Target, a bacterial peroxiredoxin: MKKTLGIYVTSDRHLEQLMLLCKAARKKDVAVKVFFTHEGTRLCTDLQLKELAGMVDVALCKVGFESLKLDESESVLDSKAYSSQSWHAEMIYDCDRYLTF

Starting binder, a nanobody: DVQLVESGGGLVQPGGSLRLSCAASGRSISRDLMGWFRQAPGKEREFVVAITVDGLILDAVSLEGRFTISRDNAKNTVYLQINSLRPEDTAVYYCASPYLLYSGDPDDEDNYNYWGQGTLVTVSS

Backbone model:
């Protein structure tokens, strides 16, 4: 049975640690789901996130994105990743482990 | 903002080998996941192989390891080595790069935003 790790990113201060964890989990064939919310949503404009392509499922809080007045044209996330807060609840329910940054 | 140009296609005999190239311009692809897809006549485009930034190779199991991807960042180019060619490998081969994140599935063509125009490989019957 494949294990799933959920990561709730609430801060924009831990990108390097997030990247290292995601890459390590992928090497161990652990499915990873990442949700960006509040200040963590600012990370959606950081080009380093592109290195996670093909490794993790991502979503971000649409309300937080709009509240921070972020520019979608500078985001590295697909429009399908912009999600409601209910996605976070589903992540906790569906995942074997849950971490918060 | 990136252009991808495939080359190296042509007519080959069954059992032969071929090396395809995907040259990128407009920006560096050194930090991109790069993928190869193919589309046979009358069929949907299918995943062949991808290489991640850190060198992990993700290939389609049905292709039995006959397809090898490599990256040369100095030339801003990705290669596809095709070995033991079969008539069913006849297809247009596309190089692709994801720009926007959503799915962790490298065989999901919807993750790939930039596509080359393709290069035709024909394996004689």
């Amino acid at each position: 049975m494949k294990k799933t790790l959920g990561i709730y990113v609430t801060s924009d201060r831990h990108l390097e640690q997030l990247m290292l964890l995601c890459k390590a989990a992928r090497k161990k064939d652990v499915a990873v789901k990442v949700f960006f919310t509040h200040e963590g949503t600012r990370l959606c404009t950081d080009l380093q996130l592109k290195e996670l392509a093909g490794m993790v499922d991502v979503a971000l809080c649409k309300v937080g994105f709009e509240s921070l007045k972020l520019d979608e044209s500078e985001s590295v996330l697909d429009s399908k990743a912009y999600s409601s807060q209910s996605w976070h609840a589903e992540m906790i329910y569906d995942c074997d482990r849950y971490l918060t940054f | 903002d990136v252009q991808l140009v495939e080359s190296g296609g042509g007519l080959v005999q069954p059992g032969g080998s071929l090396r395809l190239s995907c040259a990128a311009s407009g920006r560096s692809i050194s930090r991109d996941l790069m993928g190869w897809f193919r589309q046979a006549p009358g069929k949907e485009r299918e995943f062949v192989v991808a290489i991640t930034v850190d060198g992990l190779i993700l290939d389609a199991v049905s292709l039995e390891g006959r397809f090898t991807i490599s990256r040369d960042n100095a030339k801003n180019t990705v290669y596809l080595q095709i070995n033991s060619l079969r008539p069913e490998d006849t297809a247009v081969y596309y190089c692709a790069s994801p720009y926007l994140l959503y799915s962790g599935d490298p065989d999901d063509e919807d993750n790939y935003n930039y596509w080359g125009q393709g290069t035709l490989v024909t394996v004689s019957s």

The site centred on the target's stretch from L47 to V58 and a second segment from S75 to A81. The binder's CDR3 lay along both, with L101, Y102 and G104 forming backbone hydrogen bonds, while CDR1 and CDR2 met target K50 to M55. Numbering is sequential along each chain, with no antibody scheme. All structures and binding effects here were computed, not measured.

The first candidate was P106T, at a CDR3 proline that grazed target G54. Following the substitution, the complex was predicted to be about equally stable, and the starting design remained the baseline. Threonine packed against G54, apparently to little benefit.

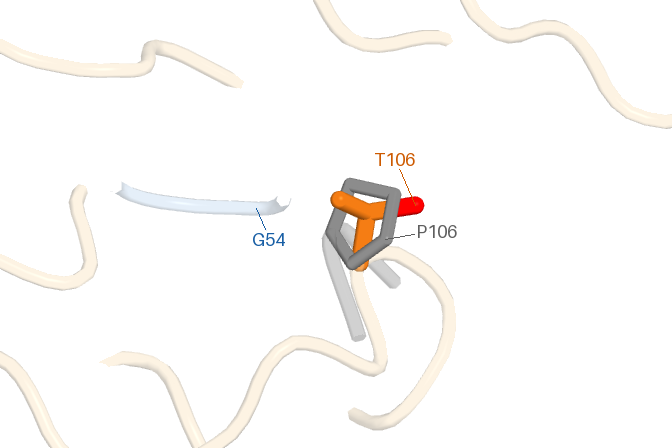
P106T beside target G54, with the old side chain gray, the new one orange and target residues blue. Dashes in these pictures mark polar contacts in a single prediction; some don't hold up in repeat predictions, and the text doesn't count them.

L101I altered a leucine that packed against target L49, L52, A53, V58 and L77 and made backbone hydrogen bonds with V76 and D78. Note: L101I was expected to weaken the complex, and was dropped. The binder could not be placed reliably. Isoleucine is just as hydrophobic but branches nearer the backbone, so shape probably mattered here.

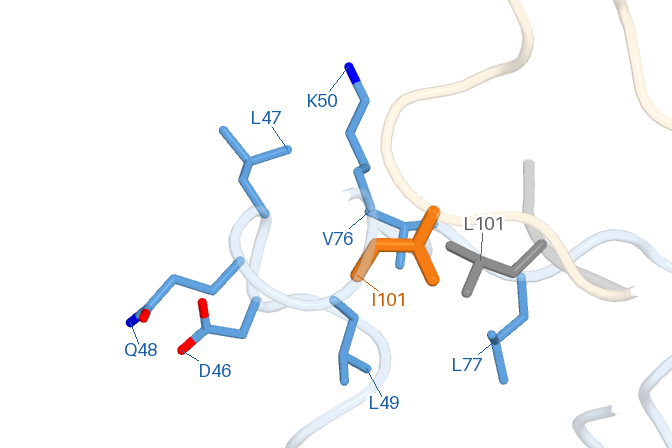
L101I laid onto the earlier pose, near target L49, K50, V76 and L77.

T52R replaced a CDR2 threonine resting on target M55. It likely made the binder much looser than the baseline, by prediction, and was not kept. No dependable pose emerged. A long, positive side chain may have been crowded here, or repelled by target R26.

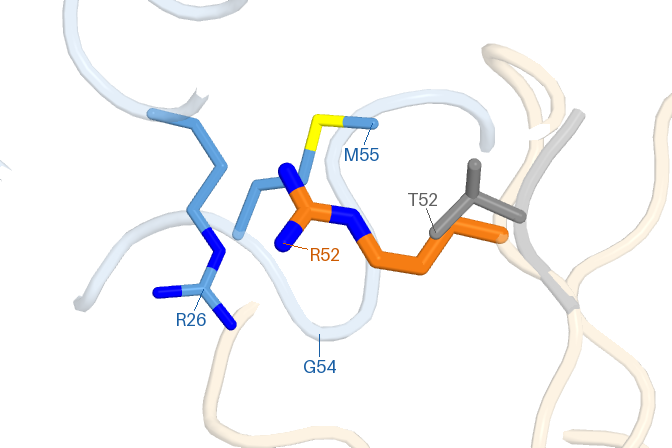
T52R laid onto the earlier pose, with target R26, G54 and M55.

R31N/S103A changed two light contacts, CDR1 R31 with target E51 and CDR3 S103 with target G54, V56 and D57. Following the pair, the modelled complex was less stable, so the baseline stood. The pose became uncertain, and such faint contacts explained neither the loss nor which substitution caused it.

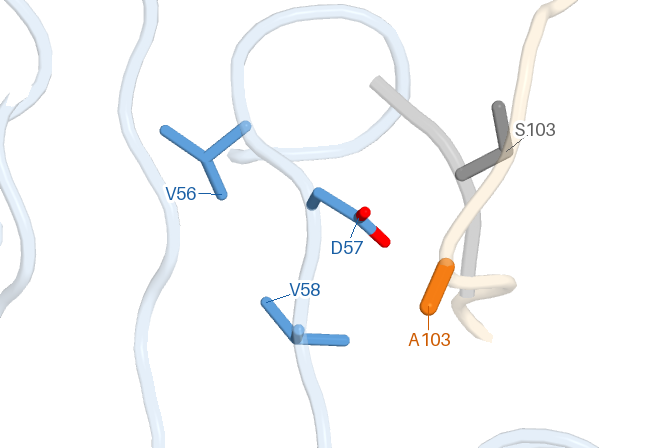
S103A near target V56, D57 and V58.

In Y99M/L100W, the CDR3 tyrosine had brushed target K50 and the leucine had packed on target V76, L77 and D78. Note: the pair was expected to leave stability about unchanged, and was not adopted. M99 hydrogen-bonded to K50 through its backbone, W100 kept the leucine's partners, and binder D54 and L56 reached target K23 and R26. Position 100 seemed to have room for a larger hydrophobic group.

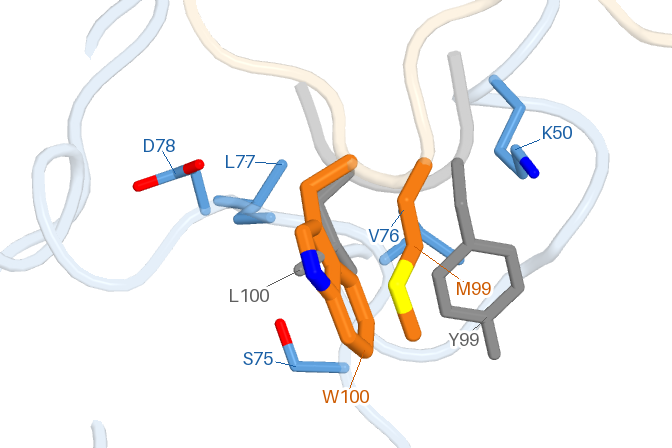
Y99M/L100W with target K50 and S75 to D78.

Y99D/G104L changed the same tyrosine along with a glycine whose backbone bonded to target V56 and D57. The predicted binder was neither tighter nor looser, and the baseline held. D99 made a backbone hydrogen bond to target K50. L104 preserved the glycine's bonds and packed on target A31 and M55 to D57, while binder D54 gained a salt bridge with target K23 and contact with M55. Why these additions brought no net gain was unclear.

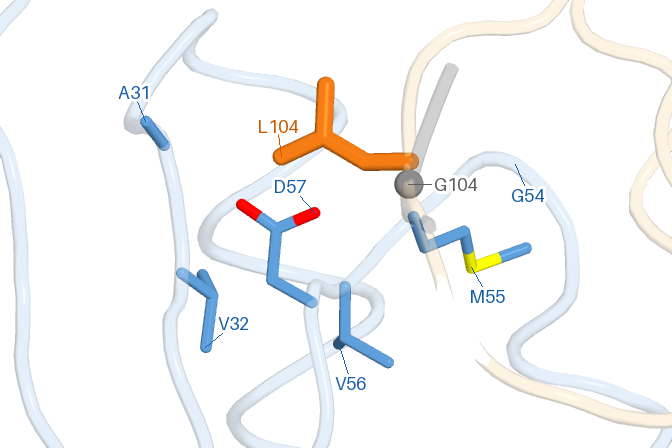
G104L near target A31 and M55 to D57.

S103R/P106T replaced the serine lying lightly against target G54, V56 and D57 and the proline beside G54. Following these substitutions, the complex was predicted to be more stable, and this became the baseline. R103 packed on target D57 and formed salt bridges with D57 and E90, despite the like charge of K33 nearby. T106 only grazed G54, and the backbone of binder Y99 bonded to target K50. Since P106T alone had been neutral, the arginine's pairing with the acidic residues probably supplied the gain.

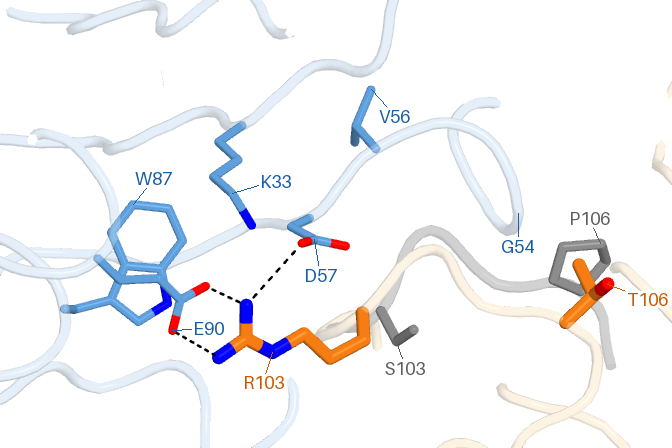
S103R/P106T with target K33, G54, D57 and E90.

N113I altered a CDR3 asparagine that hydrogen-bonded to target D78. Note: it was expected to weaken the complex greatly, and was discarded. No reliable pose was found. An isoleucine side chain cannot make that bond, and would presumably leave a nonpolar group facing the carboxylate.

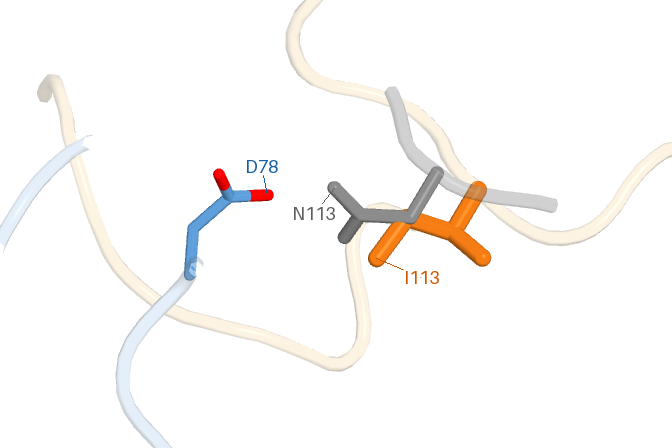
N113I beside target D78.

Y99F/Y102I changed two CDR3 tyrosines: Y99 bonded through its backbone to target K50, while Y102 bonded to the backbone of target V58 and packed on K80 and A81. The pair likely made a far looser binder, as modelled, and was rejected. The pose was unresolved. Position 99 had accepted larger changes, which cast suspicion on losing the ring at 102, though the effects were not separated.

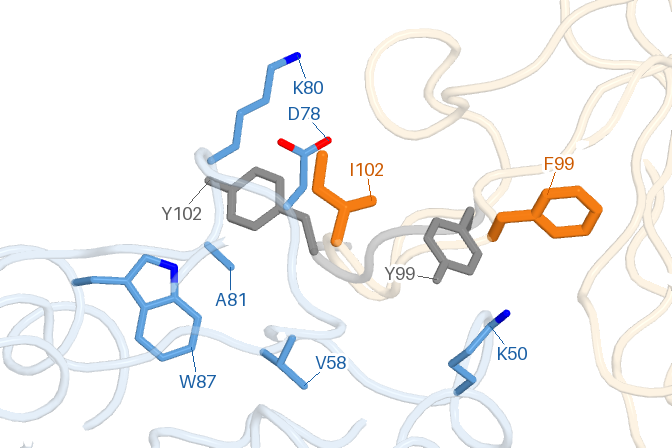
Y99F/Y102I with target K50, V58, K80 and A81.

L100I/N113Q changed the leucine on target V76, L77 and D78 and the asparagine bonded to D78. Following the pair, the computed complex was much less stable, and the baseline stayed. The binder had no trustworthy placement. Both substitutions conserved chemistry but altered branching or reach, and either could have disturbed the fit around D78.

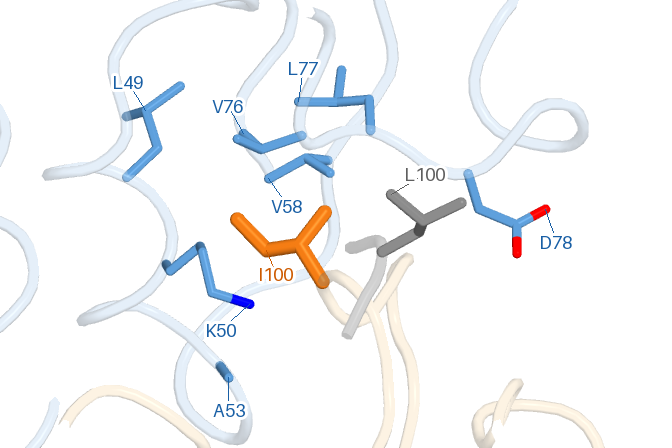
L100I laid onto the earlier pose, near target V76, L77 and D78.

L101H replaced the leucine now packed on target L49, K50 and A53, its backbone still bonded to V76 and D78. Note: L101H was expected to weaken the complex severely, and was not retained. No convincing pose resulted. A flat, polar ring probably suited this largely nonpolar niche poorly.

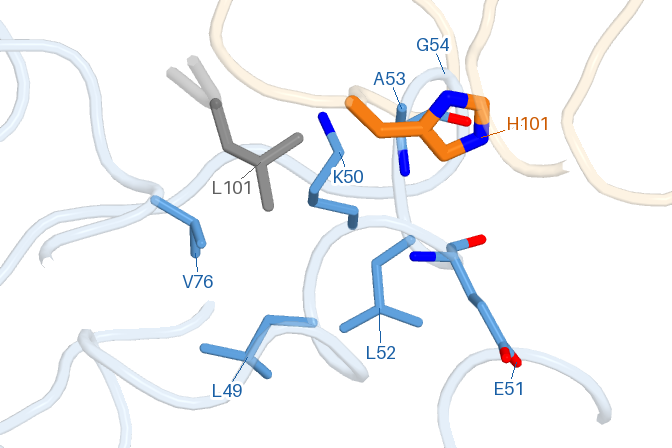
L101H laid onto the earlier pose, with target L49 to G54 and V76.

In T52Q/Y99R, the threonine had just reached target R26 and the tyrosine's backbone had bonded to target K50. The predicted binder was looser than the baseline, which remained in place. Q52 hydrogen-bonded to the backbone of target G54 and binder L101 gained packing on target L77, but R99 only skimmed target K50 and V76. The lost backbone bond, or a positive charge near K50, may have outweighed the gains.

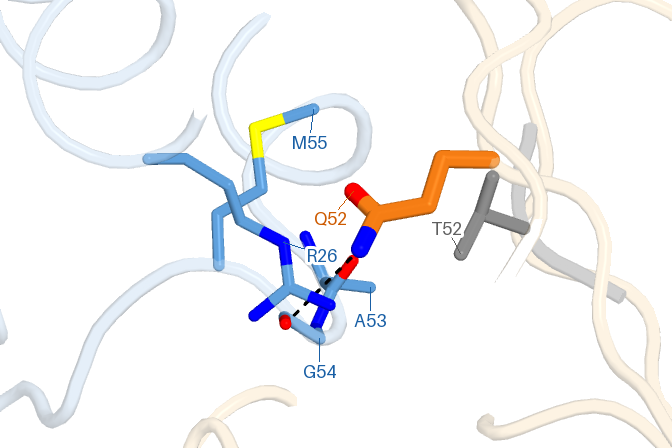
T52Q near target R26, A53, G54 and M55.

L56W changed a CDR2 leucine that packed on target R26. Following L56W, the complex was predicted to be more stable, and the candidate became the baseline. Tryptophan covered both R26 and K27 on that target helix. Its broad ring likely suited their long aliphatic stems and might also have interacted favorably with their positive charges.

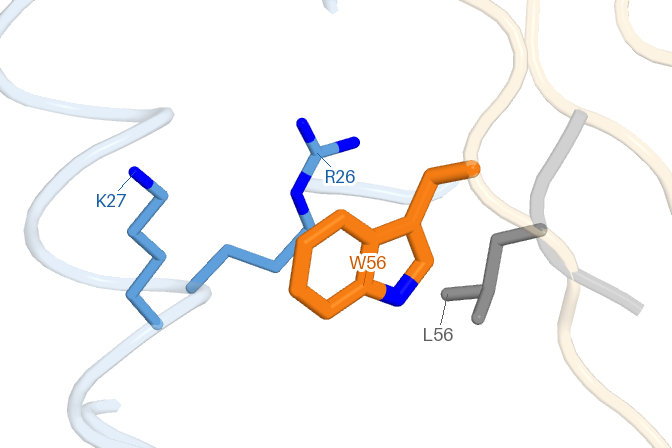
L56W with target R26 and K27.

R31G/R103G replaced two binder arginines, R31 packed on target L47 and R103 salt-bridged to target D57 and E90. Note: the pair was expected to weaken the complex sharply, and was dropped. No pose could be trusted. Glycine cannot supply either interaction and makes loops more flexible, so both substitutions may have contributed.

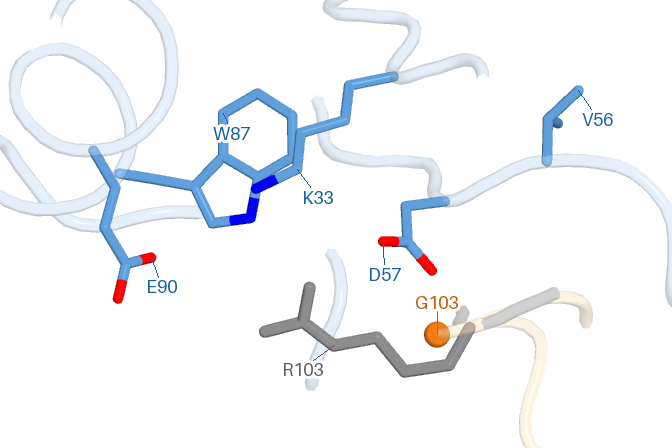
R103G near target K33, D57 and E90.

D54Q/Y102D changed a CDR2 aspartate salt-bridged to target R26 and the tyrosine against target V58, K80 and A81. The prediction was for a much looser binder, so neither was carried forward. The pose was again indeterminate. Plausible costs were the lost charge pair, the lost ring and a new acid near target D78.

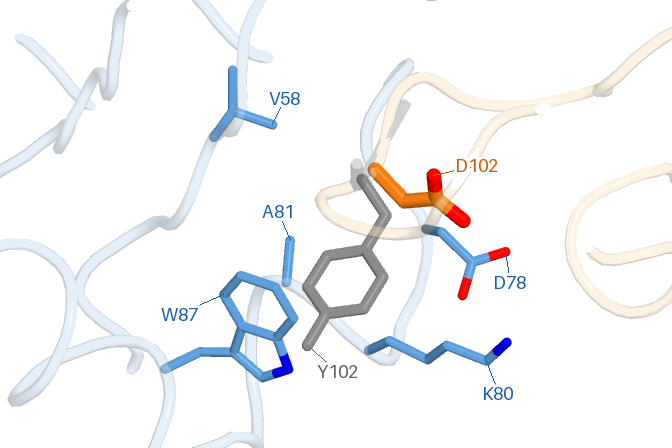
Y102D with target V58, D78, K80 and A81.

Y99H/Y102N revisited the tyrosine bonded to target K50 and the one against target V58, K80 and A81. Following the pair, the modelled complex was far less stable, and the baseline held. H99 only brushed K50, and N102 packed on target D78 without the tyrosine's contacts. Binder R103 lost its salt bridge to target D57, L101 traded target K50 for L52 and V58, and binder T52 met target M55. CDR3 appeared to have shifted in its seat.

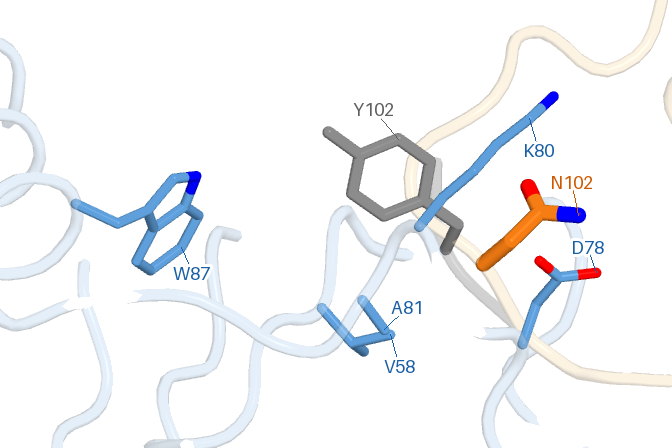
Y102N with target V58, D78, K80 and A81.

D32E/P98L changed a CDR1 aspartate salt-bridged to target K50 and a CDR3 proline with no steady target contact. Note: the pair was expected to strengthen the complex, and became the baseline. E32 only grazed K50, giving up the salt bridge, and L98 lightly touched target A53. These contacts did not explain the gain. Replacing proline might have helped CDR3 settle, but neither substitution was tested alone.

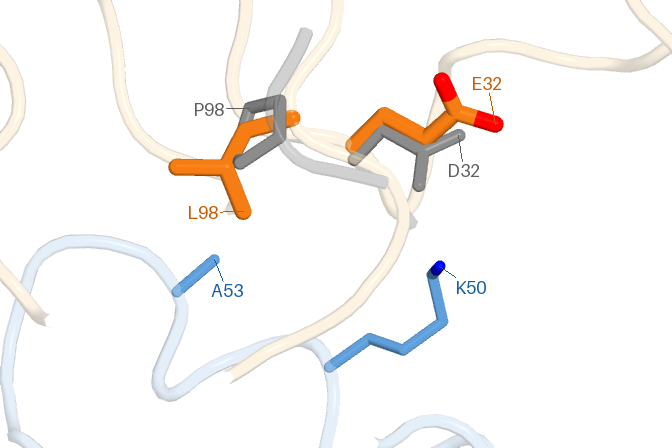
D32E/P98L with target K50 and A53.

Y102V changed only the tyrosine that bonded to the backbone of target V58 and packed on K80 and A81. It likely made the binder far looser, by prediction, and was rejected. Valine packed on target D78 instead. The V58 bond disappeared, as did binder R103's packing and salt bridge with target D57 and binder G104's backbone bond with target V56. The ring therefore seemed to hold the neighboring CDR3 residues against the target, consistent with the other replacements at 102.

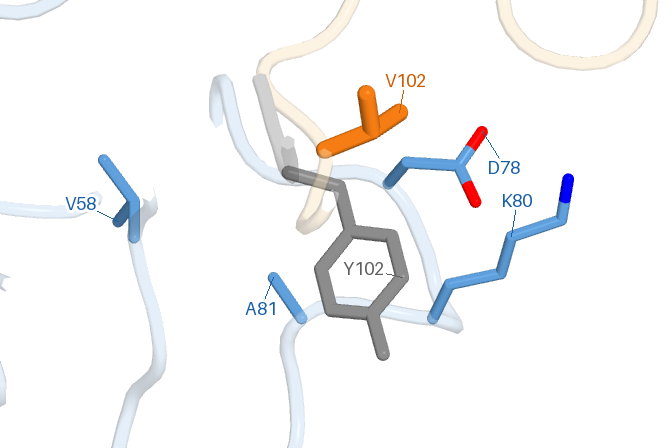
Y102V with target V58, D78, K80 and A81.

L101Y/T106P replaced the leucine among target L49, K50, A53 and L77 and restored proline where threonine packed on target G54. Following the pair, the complex was predicted to be much less stable, and the baseline was kept. No reliable pose remained. Proline and threonine had performed alike at 106 earlier, so the likelier cause was a tyrosine too bulky for the leucine's niche.

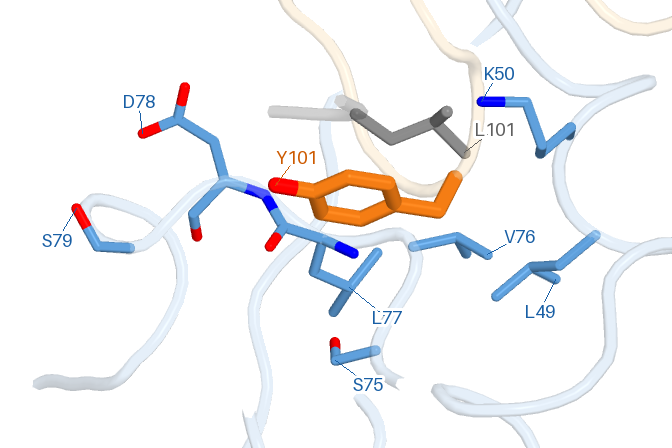
L101Y laid onto the earlier pose, near target L49, K50 and S75 to S79.

The best design carried D32E/L56W/P98L/S103R/P106T. It was predicted to bind far better than the start, with a confidently modelled interface.

Final binder: DVQLVESGGGLVQPGGSLRLSCAASGRSISRELMGWFRQAPGKEREFVVAITVDGWILDAVSLEGRFTISRDNAKNTVYLQINSLRPEDTAVYYCASLYLLYRGDTDDEDNYNYWGQGTLVTVSS

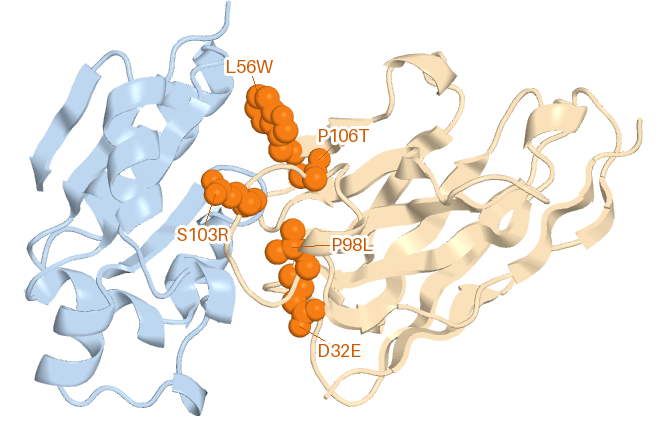
The whole final complex, with the target pale blue, the binder pale orange and side chains that differ from the start as orange spheres.

Overall, the predictions favored a CDR3 held by backbone hydrogen bonds to target V56, V58, V76 and D78. On the binder, they favored leucine at 101 among target L49, A53 and L77, tyrosine at 102 against target K80 and A81, arginine at 103 for target D57 and E90, and asparagine at 113 near target D78. In CDR2 they favored tryptophan at 56 across target R26 and K27, with D54 remaining paired to target R26. E32 and L98 were supported only together. Binder positions 99, 100, 104 and 106 tolerated some changes without a clear gain. The predictions argued against isoleucine or rings at 101, smaller side chains at 102, isoleucine at 113 and arginine at 52.